Q: The target is a GrpB family protein from Micrococcales.

Its sequence is: MTRWQLTTPESVQQALAALHEERRKLIADGIPGDLFLTGGSSLAGLLTKGDIDLHLRVTADDFAVAVSRLPCLFTAARSEIWTPWFAVFERASVPSVGVAVTVVDSEHDLRFVRSWERMGQNAAAREQYNLLKRTSADVETDKSRFFDHLAAAAS

The starting minibinder is: MVKVKKLTENENKTIFDFEKLKIIVSKGKLKRKGKTTYAALFLEQEKDKNGNVIKIKPAGYAYLTKEEYEELLKILKELAQ

Structure prediction before any mutation:
């Protein structure tokens, strides 16, 4: 049984501190890009397991160097969903940390940026996300569909 | 003798999964107004005895012309048969 907890303003501040520490590590290891906090731990009111979800945005020219250096801090994961413009890394720490790497303005990049921007602006989207987490038999699949629709909807 | 173990394909992405090598050949637009971009990503991988990937190392990356993309896919698909 998955134990969800509610993200509070205080826990958001803790996640932001983690973001800043990870930024320092990237700079220290010469890993290019801009790092952002996403996921359930990024917005007060969202259900989360306490994991830290990060989004690293890189230029097309920097993608290869970023993914070649990131293994010094993380483990490459889920290669079946990678593209030449999207990669996934993780660290099995407490809390666990995930990093999605995208080339700026690529399809995956825009999906992440639009999704989390809309989550921040739209209480109904946040409520739907929480309902999905409480009720879904397959949270990862249902989350993927939810974000596909959320990112595509805006006109 | 090593051959492509698994071929996975959708409209914009083709994955050639060998023993140690995985090749991802893709097309896509990097902006809504941009021209289609073509690229290949080369990964080295280690698999456990059940075939599950346990380690991945990026090994190469290339932008391609449309013609190179089409020819690379043709050659790799012939190899996969």
């Amino acid at each position: 049984m998955t134990r969800w907890q509610l993200t509070t303003p205080e826990s958001v501040q803790q996640a932001l501190a983690a973001l800043h520490e990870e930024r320092r590590k990237l700079i220290a290891d010469g890993i290019p890009g801009d790092l952002f906090l996403t996921g359930g731990s990024s917005l007060a009111g969202l259900l989360t397991k306490g994991d830290i979800d990060l989004h690293l945005r890189v230029t097309a020219d920097d993608f290869a160097v970023a993914v070649s250096r990131l293994p010094c801090l993380f483990t490459a994961a889920r290669s079946e969903i990678w593209t030449p413009w999207f990669a996934v890394f993780e660290r099995a720490s407490v809390p666990s940390v995930g990093v999605a790497v995208t080339v700026v303005d690529s399809e995956h990049d825009l999906r992440f940026v639009r999704s989390w921007e809309r989550m921040g602006q739209n209480a109904a989207a946040r409520e739907q996300y929480n309902l999905l987490k409480r009720t879904s038999a397959d949270v990862e699949t249902d989350k993927s569909r939810f974000f596909d629709h959320l990112a595509a909807a805006a006109s | 003798m090593v051959k492509v173990k698994k071929l996975t394909e959708n409209e914009n992405k083709t994955i050639f999964d060998f023993e140690k090598l995985k090749i991802i050949v893709s097309k896509g637009k990097l902006k809504r107004k941009g021209k289609t971009t073509y690229a290949a990503l080369f990964l080295e991988q280690e698999k456990d005895k059940n075939g599950n990937v346990i380690k991945i190392k990026p090994a190469g990356y290339a932008y391609l012309t449309k013609e190179e993309y089409e020819e690379l896919l043709k050659i790799l698909k012939e190899l996969a048969q």

A: All structures and binding outcomes here are a model's predictions, not experimental measurements.

Q: What does L41V do in the binder's fourth strand?

A: Predicted affinity is much lower. Leucine rests against target W82 and P84, whereas valine only grazes T83 and P84, and binder Y61 loses its hydrogen bond to target W85. Valine is probably too short to reach this hydrophobic patch.

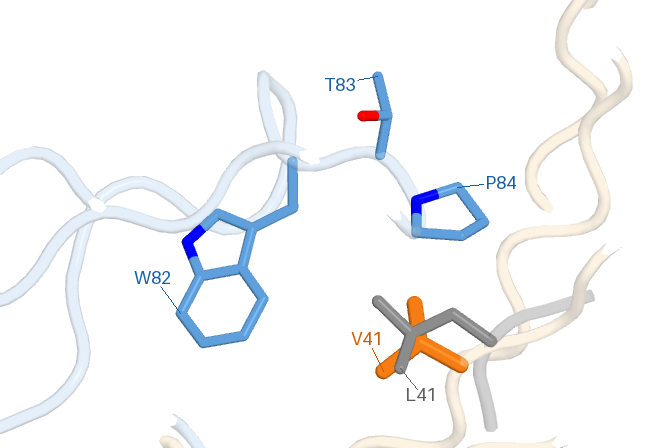
L41V is shown near target W82, T83 and P84, with the old side chain gray, the new one orange and target residues blue. Only one of the repeated predictions is pictured each time, with dashes for its possible hydrogen bonds; the text follows the consensus of the predictions, so the two can differ.

Q: And K22Q, in the third strand?

A: This swap is predicted to be strongly deleterious. Both side chains hydrogen-bond to target S79, so the contacts do not explain the loss.

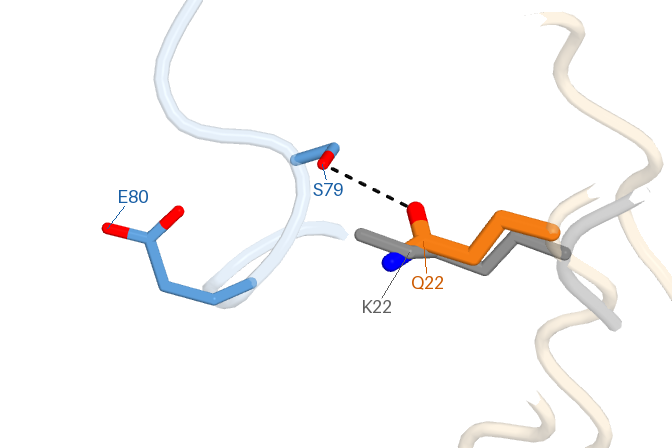
K22Q is shown beside target S79 and E80.

Q: How does K13S fare in the second strand?

A: It is predicted to be neutral, so lysine stays. Lysine hydrogen-bonds to the backbone of target E80 and W82, while serine merely brushes T83. Those bonds appear dispensable.

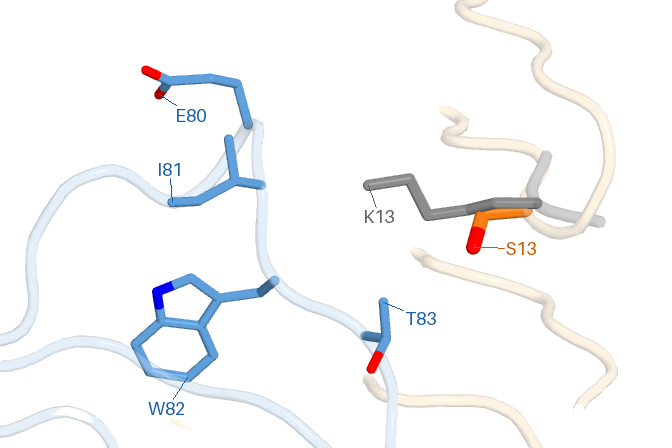
K13S appears with target E80, I81, W82 and T83.

Q: What about S26A, in the third strand?

A: The mutant is superior by the score and becomes the parent sequence, on which further swaps are made. Both residues sit against target P84 and W85. Alanine stays small but sheds the hydroxyl, which plausibly suits those largely nonpolar rings.

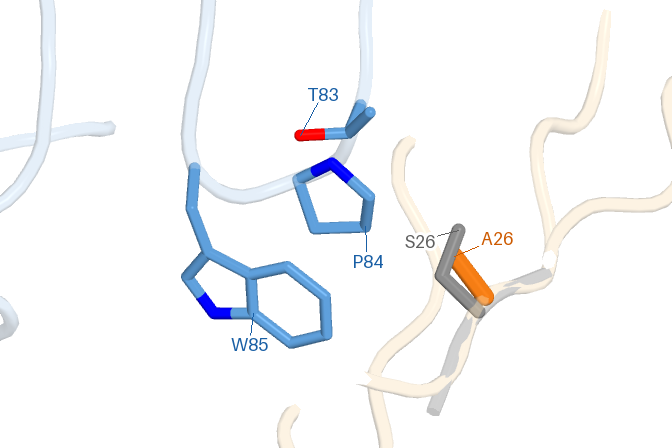
S26A is drawn with target T83, P84 and W85.

Q: And A26V at the same position?

A: It is predicted to be very harmful. Alanine nestles against target P84 and W85, but with valine the binder cannot be placed reliably. A branched side chain may be too large for the space.

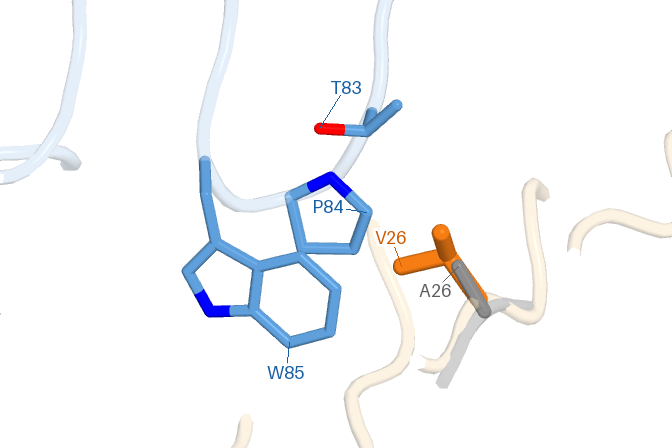
A26V is overlaid on the parent's pose near target T83, P84 and W85.

Q: What comes of I24T, also in the third strand?

A: Predicted affinity is lower. Isoleucine lies against target W82, while threonine makes only glancing contact with W82 and P84. Although binder Y63 gains contact with target A60, a smaller, polar residue probably covers the tryptophan less well.

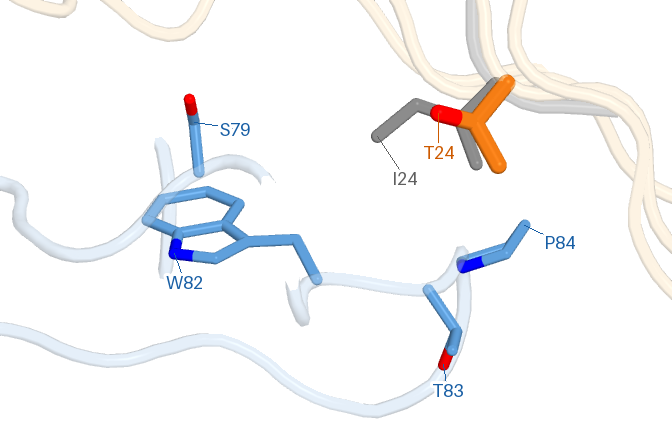
I24T is shown with target S79, W82, T83 and P84.

Q: How about L30M, in the loop after that strand?

A: The score is about level, and leucine is retained. Methionine keeps leucine's contacts with target W85 and S106 and adds V103, while binder Y63 meets target A60. The wider contact brings no evident advantage.

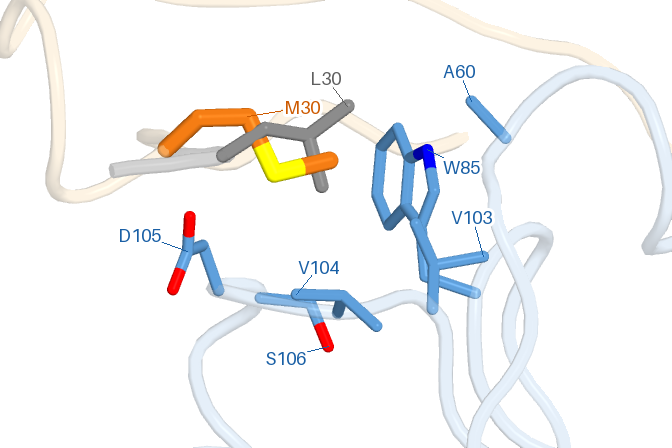
L30M appears among target residues including W85, V103 and S106.

Q: What does K13H do?

A: This mutant is far inferior by the score. Histidine loses lysine's bonds to the backbone of target E80 and W82 and finds no stable partner. Binder I15 also leaves target E80, though binder Y63 gains target A60. Since serine is tolerated without those bonds, the ring's shape is the likelier problem.

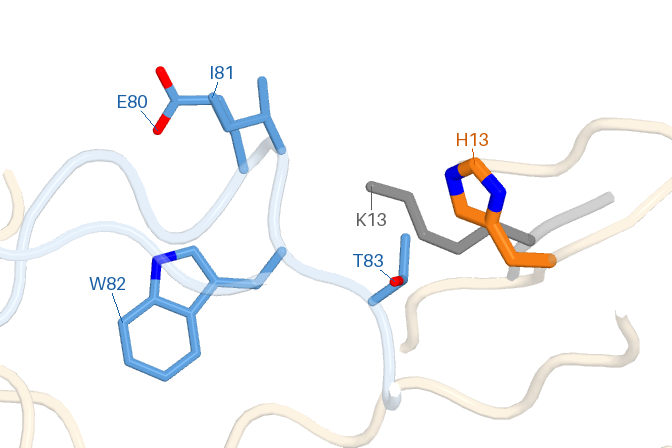
K13H is drawn beside target E80, I81, W82 and T83.

Q: And K22Q, now with S26A in place?

A: It is again predicted to be deleterious. Glutamine still hydrogen-bonds to target S79 as lysine does, leaving the cause unclear.

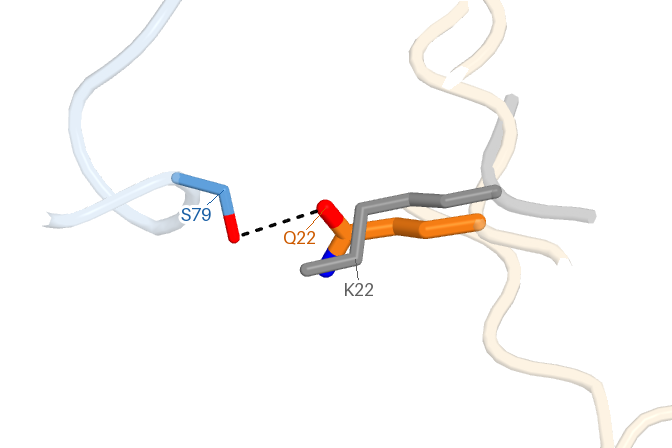
K22Q is shown next to target S79.

Q: What happens with A26I?

A: Predicted affinity is far lower. Alanine's fit against target P84 and W85 gives way to a complex with no dependable arrangement. Together with valine, this suggests there is room only for a very small side chain.

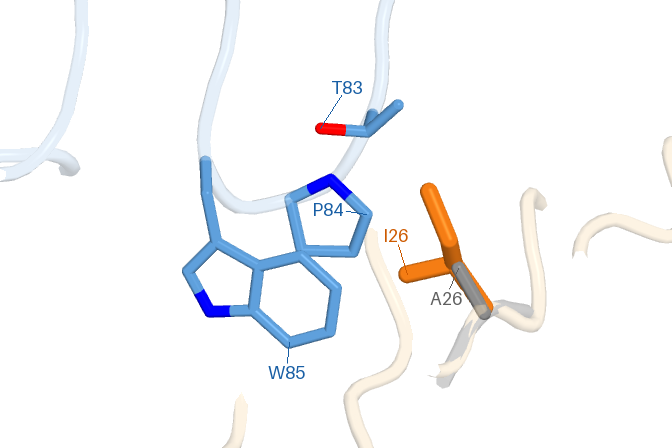
A26I is overlaid on the parent's pose beside target T83, P84 and W85.

Q: How does Y61L fare in the fifth strand?

A: It is predicted to be beneficial and joins S26A in the parent sequence. Tyrosine contacts target F63, A64 and P84, and hydrogen-bonds to W85 and the P84 backbone. Leucine keeps only the nonpolar contacts with A64 and P84. It may fit that surface more comfortably, but the contacts alone do not account for the gain.

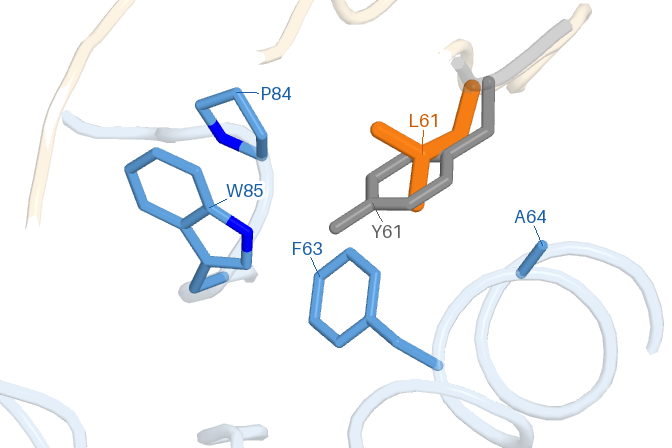
Y61L appears with target F63, A64, P84 and W85.

Q: What about K22L?

A: The swap is predicted to be harmless, but is not adopted. Leucine lies against target S79 instead of hydrogen-bonding to it, and binder I56 gains contact with target A77. Neither lysine's charge nor its bond seems essential in this parent, so lost charge is a doubtful explanation for the glutamine results.

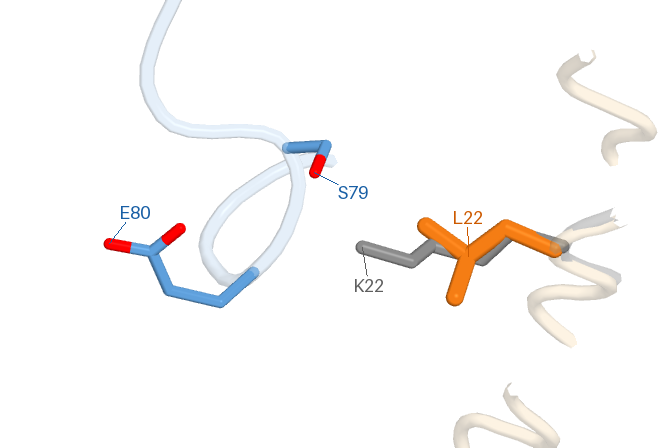
K22L is drawn near target S79 and E80.

Q: And K27R, in the third strand?

A: Predicted affinity is about the same, and lysine stays. Both positively charged residues only skim target W85, consistent with a peripheral position.

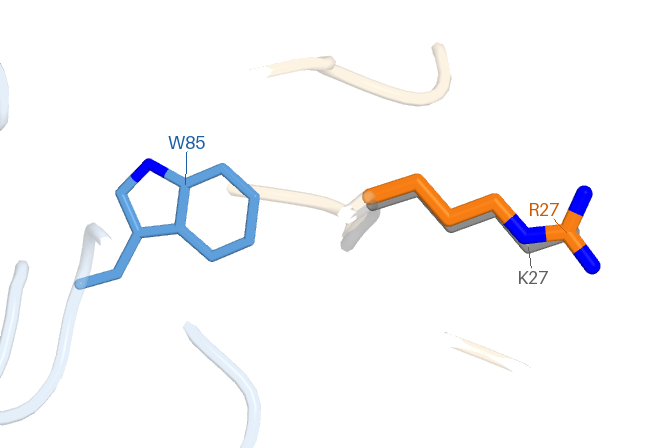
K27R is shown with target W85.

Q: What does L30F do in the loop?

A: It is predicted to be neutral and is not carried forward. Leucine contacts target W85 in this parent, while phenylalanine also reaches V103, D105 and S106. The backbones of binder K31 and target D105 form a hydrogen bond too. As with methionine, touching more of the target does not raise predicted affinity.

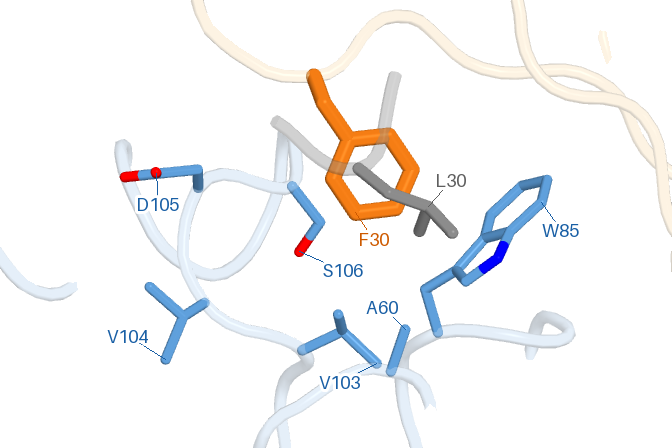
L30F appears among target residues including W85, V103, D105 and S106.

Q: How about L43A, in the fourth strand?

A: The mutant is inferior by the score. Leucine leans on target W82, whereas alanine has no lasting contact, probably for lack of reach. Target S79 also loses its hydrogen bond with binder K22 and its contact with binder I56. Binder R32 comes near target R114, which may add repulsion between positive charges.

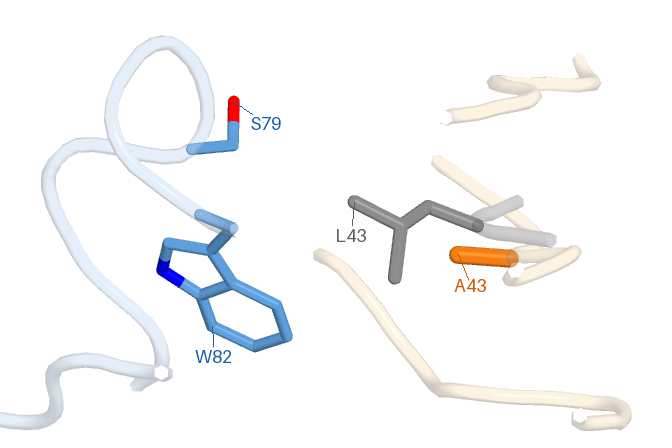
L43A is drawn with target S79 and W82.

Q: What comes of K13Y?

A: It is predicted to be severely harmful. With lysine, the binder hydrogen-bonds to the backbone of target E80 and W82; with tyrosine, its placement becomes uncertain. This echoes histidine and suggests that the site accommodates rings poorly.

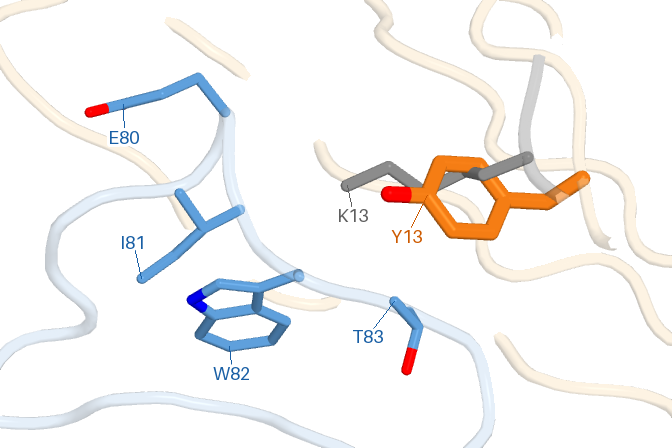
K13Y is shown near target E80, I81, W82 and T83.

Q: And Y38F, in the fourth strand?

A: The score hardly moves, so tyrosine remains. Either ring has only marginal contact with target W85, and the hydroxyl seems to contribute little.

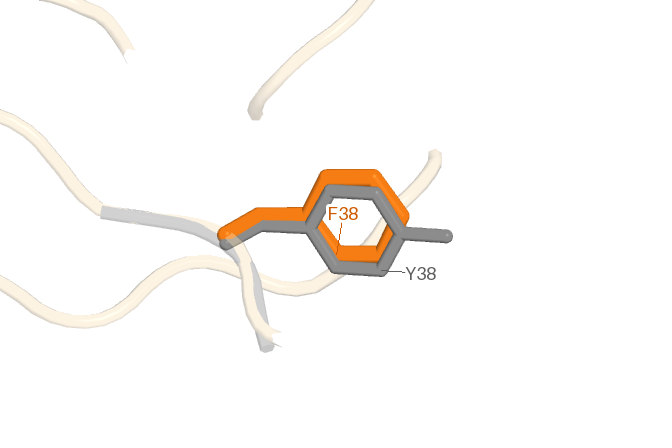
Y38F is shown with no target residue close enough to draw.

Q: What happens with L30N?

A: Predicted affinity is lower. Asparagine gives up leucine's contact with target W85 and only brushes D105, although binder Y63 gains a hydrogen bond to the backbone of target A60. Leucine, methionine and phenylalanine all cover target W85, so that hydrophobic contact is probably what matters here.

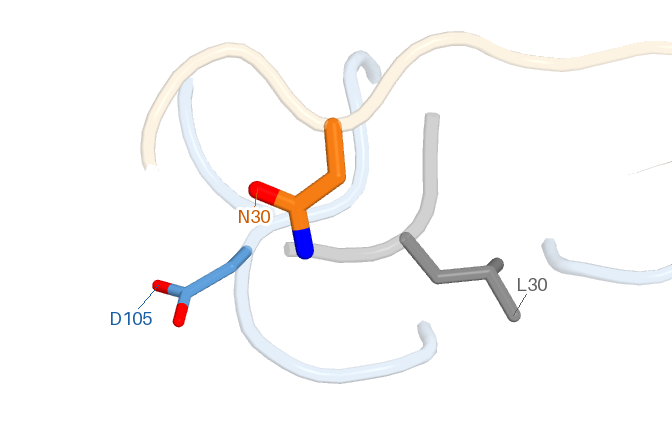
L30N appears near target D105, with the parent binder overlaid on the new pose.

Q: How does P58L fare in the fifth strand?

A: It is predicted to be helpful and enters the parent sequence. Proline contacts target V67 and W82, while leucine settles against A64 and V67 on a target helix. Binder Q45 gains a hydrogen bond to target S79 as binder K22 loses its own, and binder I56 adds target A77. Leucine may cover the nonpolar helix face better, and it restores a backbone NH that could suit the strand.

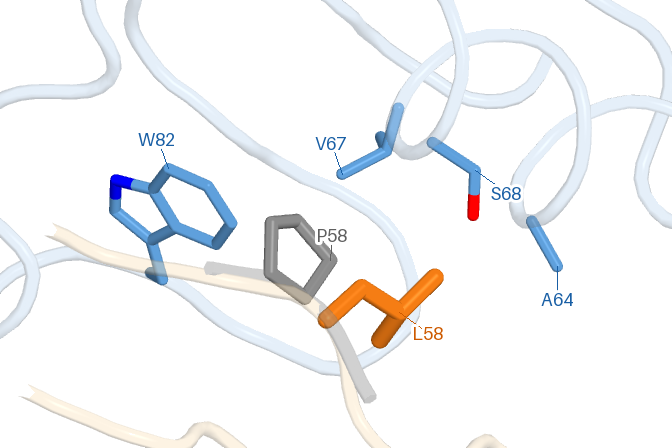
P58L is drawn with target A64, V67, S68 and W82.

Q: Which design is best overall?

A: The S26A/Y61L/P58L mutant is far superior to the start by the score, and its interface is predicted with confidence.

Its sequence is: MVKVKKLTENENKTIFDFEKLKIIVAKGKLKRKGKTTYAALFLEQEKDKNGNVIKIKLAGLAYLTKEEYEELLKILKELAQ

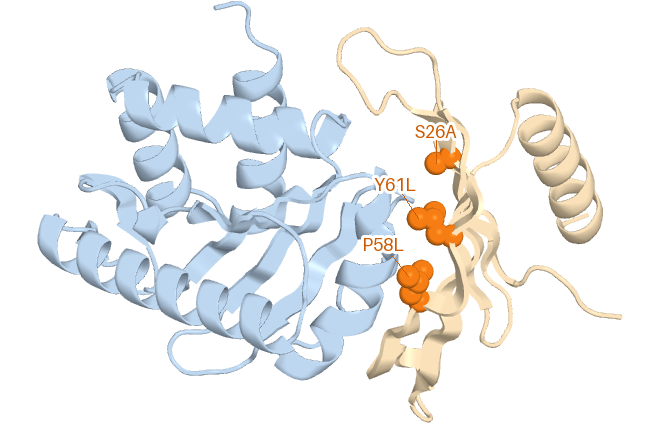
The final complex shows the target in pale blue, the binder in pale orange and the S26A/Y61L/P58L side chains as orange spheres.

Q: What does this target want from a binder?

A: The predictions favor a hydrophobic sheet face fitted to the target loop bearing W82, P84 and W85. Binder I24, L41 and L43 cover target W82, and the smaller replacement at each lowers predicted affinity. Binder position 26 favors alanine against target P84 and W85, while position 30 accepts leucine, methionine or phenylalanine against that same tryptophan. Leucines are favored at binder positions 58 and 61, extending the nonpolar surface over target A64 and V67.

Binder position 13 tolerates lysine or serine, and position 22 lysine or leucine. In the binder, the predictions argue against rings at 13, glutamine at 22, branched residues at 26 and asparagine at 30. Overall, they favor side chains of suitable size and hydrophobicity over simply adding contacts or hydrogen bonds.